# Fitting a helical minibinder to proteasome assembly chaperone 4

How can a small protein cover exposed aromatic and aliphatic side chains while satisfying the polar groups beside them? That is the problem posed by this site on proteasome assembly chaperone 4 from Tremella mesenterica, where largely nonpolar strands meet loops carrying charges. The structures and outcomes described here are computed, so treat them as plausible predictions that no measurement has checked.

Target sequence: MDDILQPQITTHHTYFPSPLPGAPSFSANLTRLKDTYFLWLGSGPPSSVANGSLENEQGEEGHTSEKKLAGEWAVAMPAIGSMPITSTALYRSTGESEPIAQRLARKFPGNQIHVSLSLAPSGSLQDPLASKALMLVEKRVAEWISNLGI

Starting binder, 63 residues with two helices: MSKEEKIKFALAELKELQKRHIKSFKAIQESDLSDEEKIKKVLKLIEESDEQVSGIIKKYFSN

The predicted pose of the binder on its target:
């Protein structure tokens, strides 16, 4: 018989305005597989809505206009019983993707977590404002994923 | 097999899988493919990894 249930893979997108004045905005894309979350998080310009300004002539195109390769990528294995969570950088271990993956794996046990960060130069982790903004946005990301109920 | 041995072997298999993933991701990222083709290949690898990790967990921790 040809009646095979297809694997359910879903894709979700959201936008986070700048969490602090002058900080970058973020776009998130979540792909849900059977036992895996794949989170892509990209930075964009500071939110024009928060400033009430339209100085960015192309800032209304919606999301970040960047279609870049991930700048860094990490995976955390599922949290299962007493087995420790293992994580590793898959590409460029520059600092934040692996800790984020590990924290999300704890929050969403039983799931493999991939985290890909695509940060613009102004949103680099060496910028304290961008680093703090990323920490705040991670909290919003976790709430967003939880609210999807997947 | 003891519970401790199951954990040990599962961790070993997961670490070996991670080594293969690092090589595959690096090859994709460093290829001449367009960004769209790279994303497509990465998503395929993640689909395969989803099944492979689930398989390792079931092998050692089912029942």

Each variant is built on the baseline, the best design so far, and compared with it. All substitutions are in the binder.

## The polar loop and the tyrosine edge

Problem: Binder D50 hydrogen-bonds to target T36 and the backbone of target D35, while binder V53 rests on target M77 and P78. What does D50N+V53A do?

Solution: Computed binding goes down sharply, and no reliable pose emerges. Asparagine replaces an acceptor oxygen with a donor group and alanine covers less surface; either could be responsible.

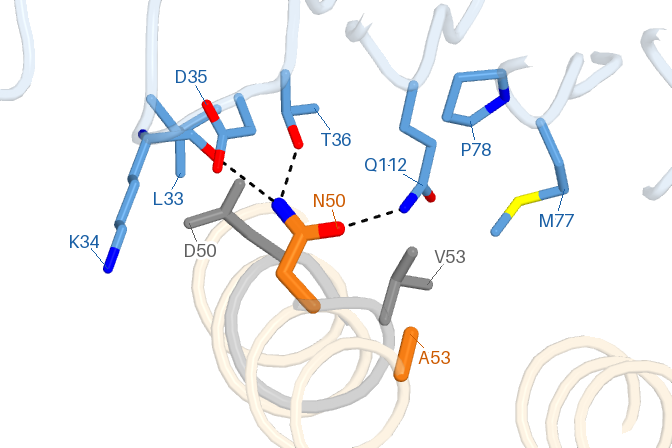
D50N+V53A beside target D35, T36, M77 and P78, with old side chains gray, new ones orange and target residues blue. Each close-up shows one of several predicted models, with close polar atoms joined by dashes; a bond that most other predictions lack is treated as absent in the text.

Problem: Binder Q29 lies against target L69 and Y91, and binder E47 against target I9 and L33. How does Q29T+E47V fare?

Solution: The pair is predicted to be very damaging, leaving the binder's placement uncertain. Both new residues are short and beta-branched, which may cost reach and helix stability.

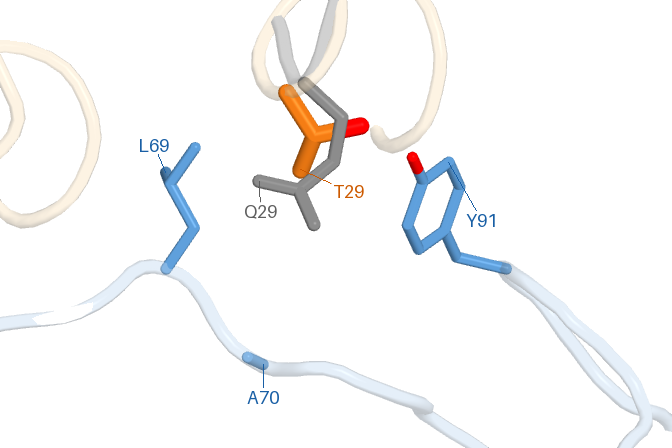
Q29T overlaid on the baseline pose, near target L69, A70 and Y91.

Problem: Q29L+I57M changes the contact with target L69 and Y91, along with one at target I80. What follows?

Solution: Predicted affinity is about unchanged, and the baseline stays. Binder L29 touches target Y91 but loses L69, while binder M57 still meets target I80. Nonpolar replacements seem acceptable at both places.

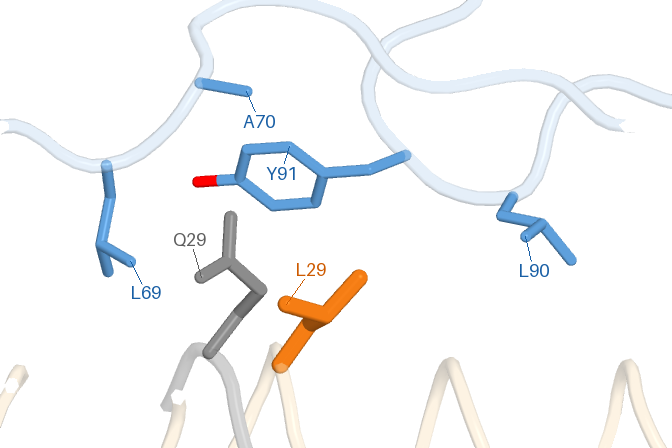
Q29L among target L69, A70, L90 and Y91.

Problem: Binder L14 touches target M77, and binder D50 bonds to the target loop at D35. What comes of L14M+D50Q?

Solution: Predicted affinity decreases greatly, with no dependable model of the complex. The longer, neutral glutamine may miss aspartate's hydrogen bonds, though methionine could contribute.

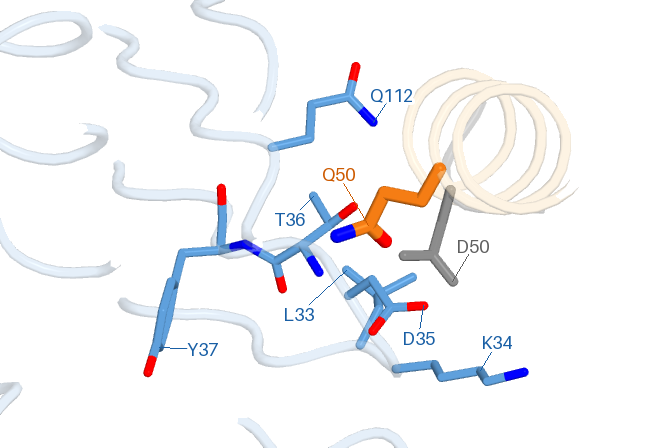
D50Q overlaid on the baseline pose, near target K34, D35 and T36.

Problem: Q29E+D50N adds a negative charge beside target L69 and Y91 and removes one beside target D35. What is the net effect?

Solution: The modelled interface deteriorates severely and has no settled arrangement. Both variants containing D50N fare badly, suggesting that aspartate's hydrogen bonds outweigh any repulsion from target D35.

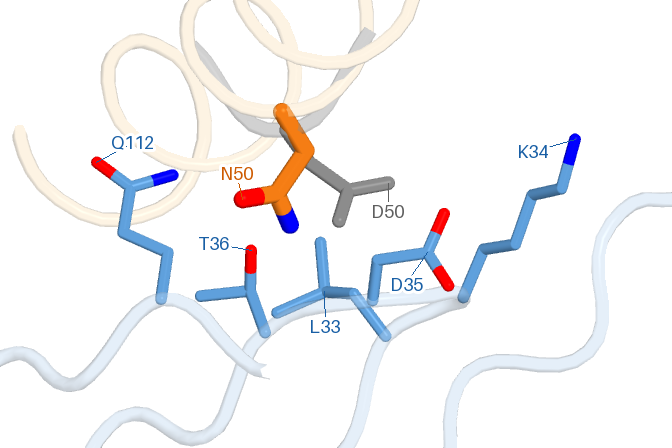
D50N overlaid on the baseline pose, near target D35, T36 and Q112.

Problem: Binder L11 meets target M83, and binder Q29 meets target L69 and Y91. Where does L11I+Q29Y lead?

Solution: Computed binding goes down. Both positions keep their partners and binder Y29 also reaches target W73, but binder V53 loses target P78. These contacts do not clearly explain the decline.

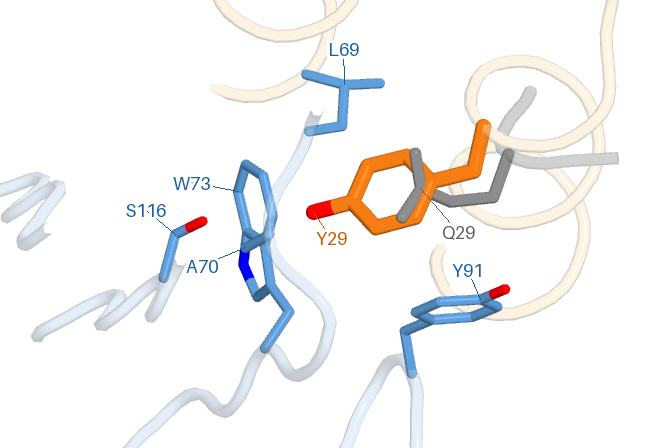
Q29Y beside target L69, W73 and Y91.

Problem: The binder's own D35 grazes target K68, while its D50 bonds to target D35 and T36. How does D35E+D50Y compare?

Solution: Predicted affinity decreases steeply, and the binder cannot be placed with confidence. A bulky ring at the polar loop seems a likelier cause than the lengthened acid.

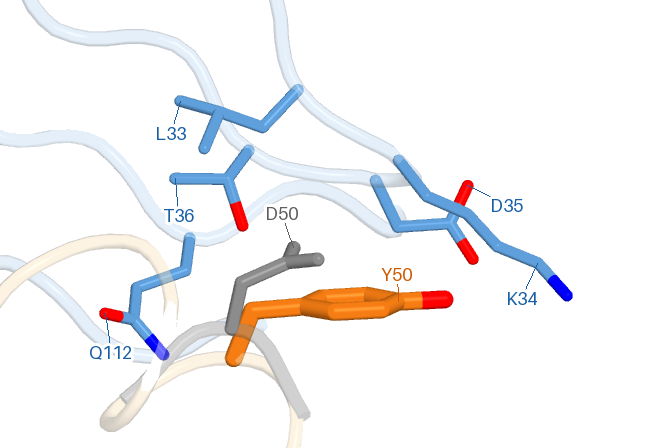
D50Y beside target L33, D35, T36 and Q112.

## The face of the strands

Problem: Binder Q18 lies across target M77 and T88, and binder L43 against target F38. What happens with Q18N+L43F?

Solution: Computed binding goes far down, without a trustworthy pose. Asparagine may fall short of its partners, or phenylalanine may crowd the target ring.

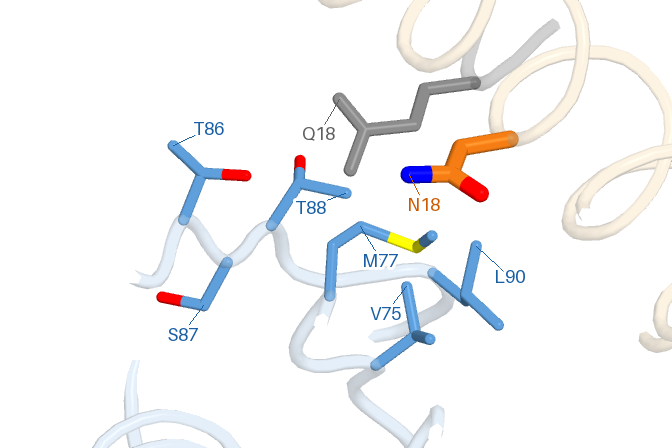
Q18N near target M77, T88 and L90.

Problem: Binder F25 touches target W73 and L90, and binder K58 sits near the like-charged target K34. What does F25Y+K58N change?

Solution: The modelled interface deteriorates. Binder Y25 keeps target L90 but trades W73 for H114, and binder N58 makes no lasting contact. The added hydroxyl may suit this nonpolar patch poorly, though its effect is not isolated.

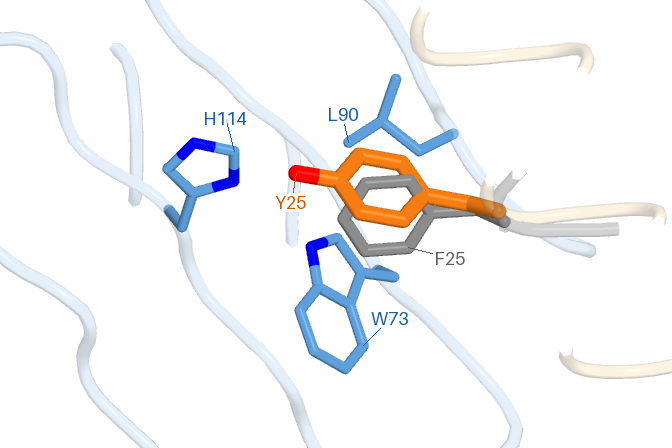
F25Y among target W73, L90 and H114.

Problem: Binder I46 nestles among target F38, W73 and H114, and binder V53 touches target M77 and P78. What of I46E+V53L?

Solution: This is predicted to be highly damaging, and no clear complex forms. Burying a carboxylate among rings is probably costly, and the larger leucine may add strain.

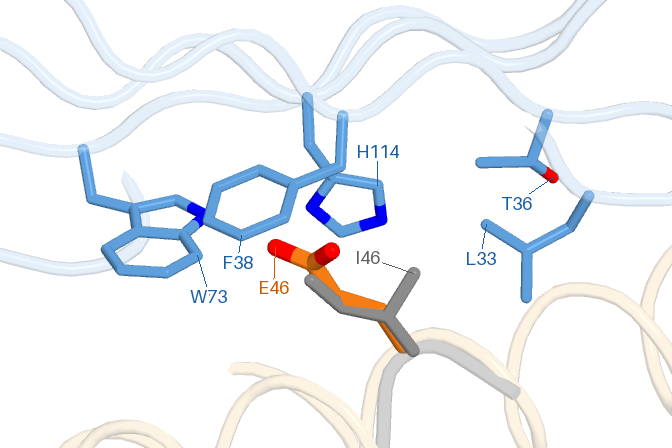
I46E overlaid on the baseline pose, near target F38, W73 and H114.

Problem: Binder L11 contacts target M83, and binder Q18 spans target M77 and T88. Which way does L11M+Q18V go?

Solution: Predicted affinity decreases markedly, with the pose unresolved. As with Q18N, a shorter residue may lose reach, although both variants carry a second substitution.

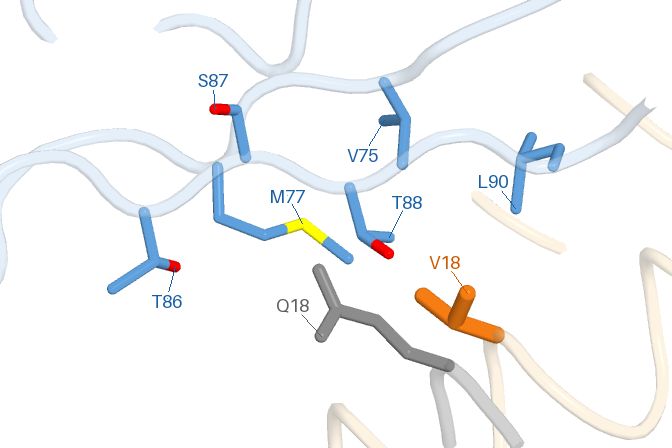
Q18V near target V75, M77 and T88.

Problem: Binder L14 leans on target M77, and binder V42 on target W73. What results from L14I+V42A?

Solution: Computed binding goes up, and this becomes the baseline. Both residues keep their partners. Binder S49 gains a backbone hydrogen bond with target Q112, and binder V53 exchanges target P78 for Q112. Together the substitutions may let the helices settle more snugly.

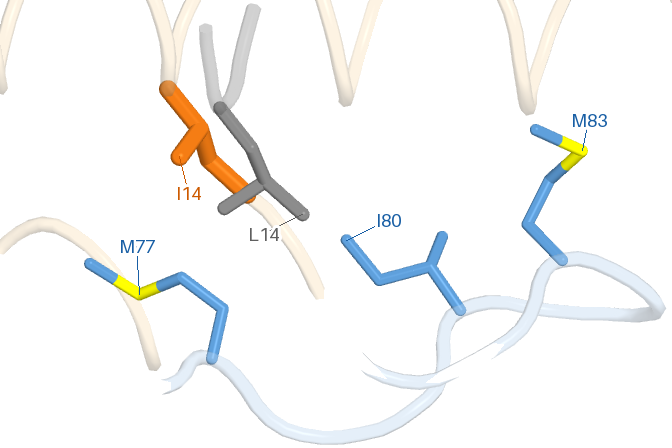
L14I beside target M77, I80 and M83.

## Around the tryptophan and its neighbouring loop

Problem: Binder F25 covers target W73 and L90, and binder D35 now rests against target K68. How does F25M+D35E perform?

Solution: The modelled interface improves, and both substitutions carry forward. Binder M25 retains both partners, while binder E35 adds a hydrogen bond to the backbone of target L69. Glutamate's reach, methionine's flexibility or both may account for the gain.

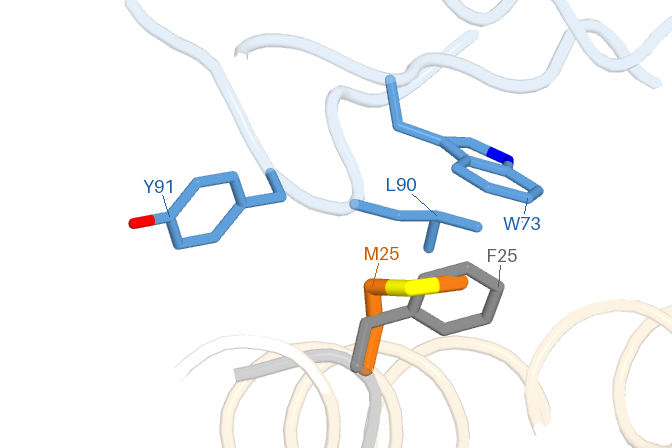
F25M beside target W73, L90 and Y91.

Problem: Binder E35 bonds to the backbone of target L69, and binder I46 sits among target F38, W73 and H114. What does E35Y+I46D bring?

Solution: Computed binding goes down drastically, leaving no credible pose. As with I46E, an acid probably clashes with its nonpolar surroundings, and removing glutamate may compound the loss.

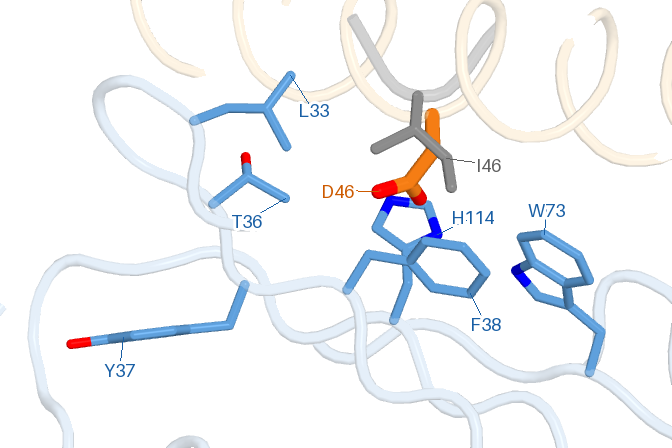
I46D overlaid on the baseline pose, near target F38, W73 and H114.

Problem: Binder I22 touches target L90. Binder Q29 touches target L69 and Y91 and now bonds to the backbone of target A70. What is the effect of I22K+Q29L?

Solution: The pair is predicted to be advantageous and joins the baseline. Binder K22 keeps target L90, binder L29 covers target L69, A70 and Y91, and binder K26 and E30 also reach that tyrosine. Q29L made little difference alongside I57M, so lysine or the intervening substitutions may matter.

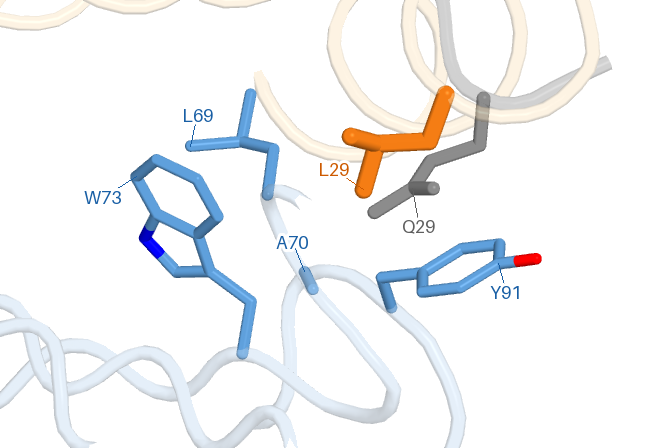
Q29L among target L69, A70, W73 and Y91.

## Across both helices

Problem: Binder I14 contacts target M77, and binder D50 bonds to target D35 and T36. What should we expect from I14D+D50Y?

Solution: Predicted affinity decreases. Binder D14 leaves target M77 and only brushes T86. Binder Y50 bonds to target D35 and touches Q112, but loses T36. Tyrosine can apparently fit here, though its contacts seem not to repay the combined losses.

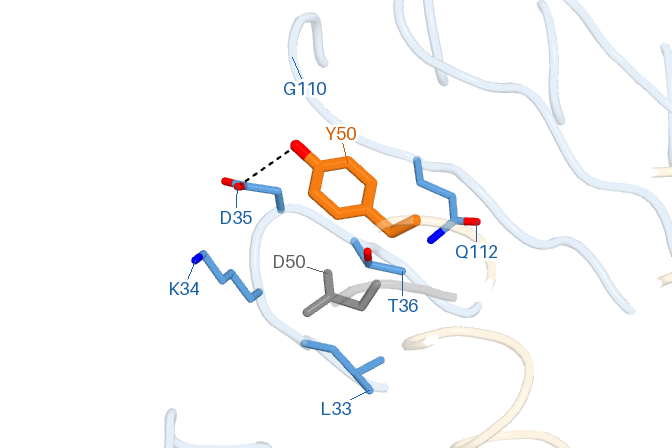
D50Y near target D35, T36 and Q112.

Problem: Binder L11 meets target M83, and binder M25 meets target W73 and L90. Where does L11Y+M25I land?

Solution: It is predicted to be tolerated, with no clear gain, so the baseline stands. Both positions keep their partners, and binder Y11 adds target T86. Position 25 seems to accept several nonpolar shapes.

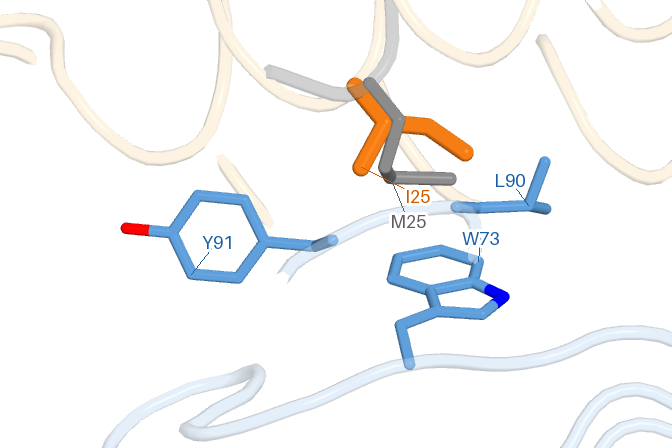
M25I beside target W73, L90 and Y91.

Problem: Binder A42 faces target W73, and binder D50 bonds to target D35 and T36. What does A42I+D50W produce?

Solution: The modelled interface deteriorates greatly. Binder I42 adds target L69, and binder W50 reaches target M77, P78 and I80 but lacks aspartate's hydrogen bonds. Binder I14 and Q18 lose target M77, and binder I46 loses target W73. The added bulk probably displaces existing contacts.

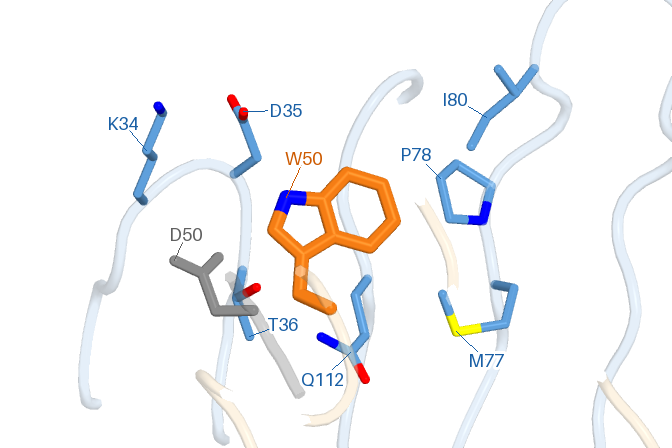
D50W among target D35, M77, P78, I80 and Q112.

Problem: Binder I14 rests on target M77, and binder K22 on target L90. How does I14L+K22L turn out?

Solution: Computed binding goes down substantially. Binder L14 keeps target M77, binder L22 shifts from target L90 to T88, and binder S49 loses its backbone bond with target Q112. That bond arrived with L14I+V42A, so restoring leucine may undo the fit, though K22L could share responsibility.

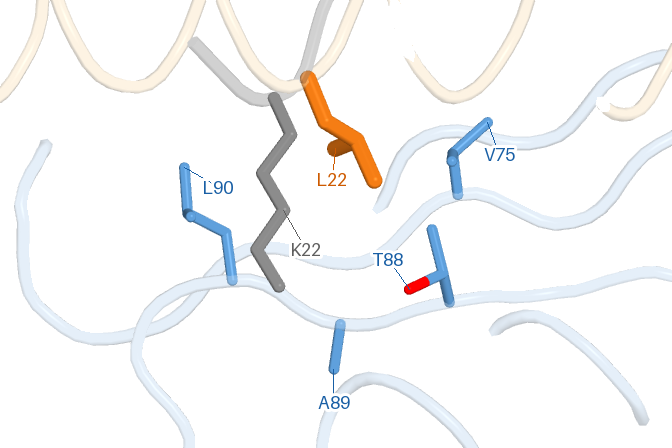
K22L near target V75, T88 and L90.

## The assembled interface

The best design carries L14I+I22K+F25M+Q29L+D35E+V42A. Its predicted binding is far better than the starting design's, and its interface is modelled with confidence.

Final sequence: MSKEEKIKFALAEIKELQKRHKKSMKAILESDLSEEEKIKKALKLIEESDEQVSGIIKKYFSN

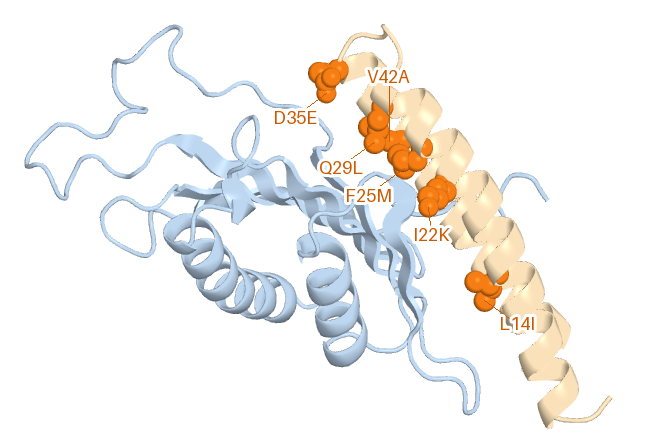
The final complex, with the target pale blue, the binder pale orange and side chains that differ from the start as orange spheres.

The predictions favor a nonpolar centre: binder I46 among target F38, W73 and H114, binder L43 on target F38, and a small residue at binder position 42 with a hydrophobic one at 25 against target W73. Along the first helix, they favor binder I14 and the long Q18 on target M77, binder K22's aliphatic stem on target L90, and binder L29 by target Y91.

Around this centre, they favor well-placed polar groups: binder D50 bonding to target D35 and T36, binder S49 to target Q112, and binder E35 to the backbone of target L69. They disfavor acids at binder position 46, shorter residues at 18, and amides or rings at 50. Because the substitutions come in pairs, each preference for a single position remains an inference.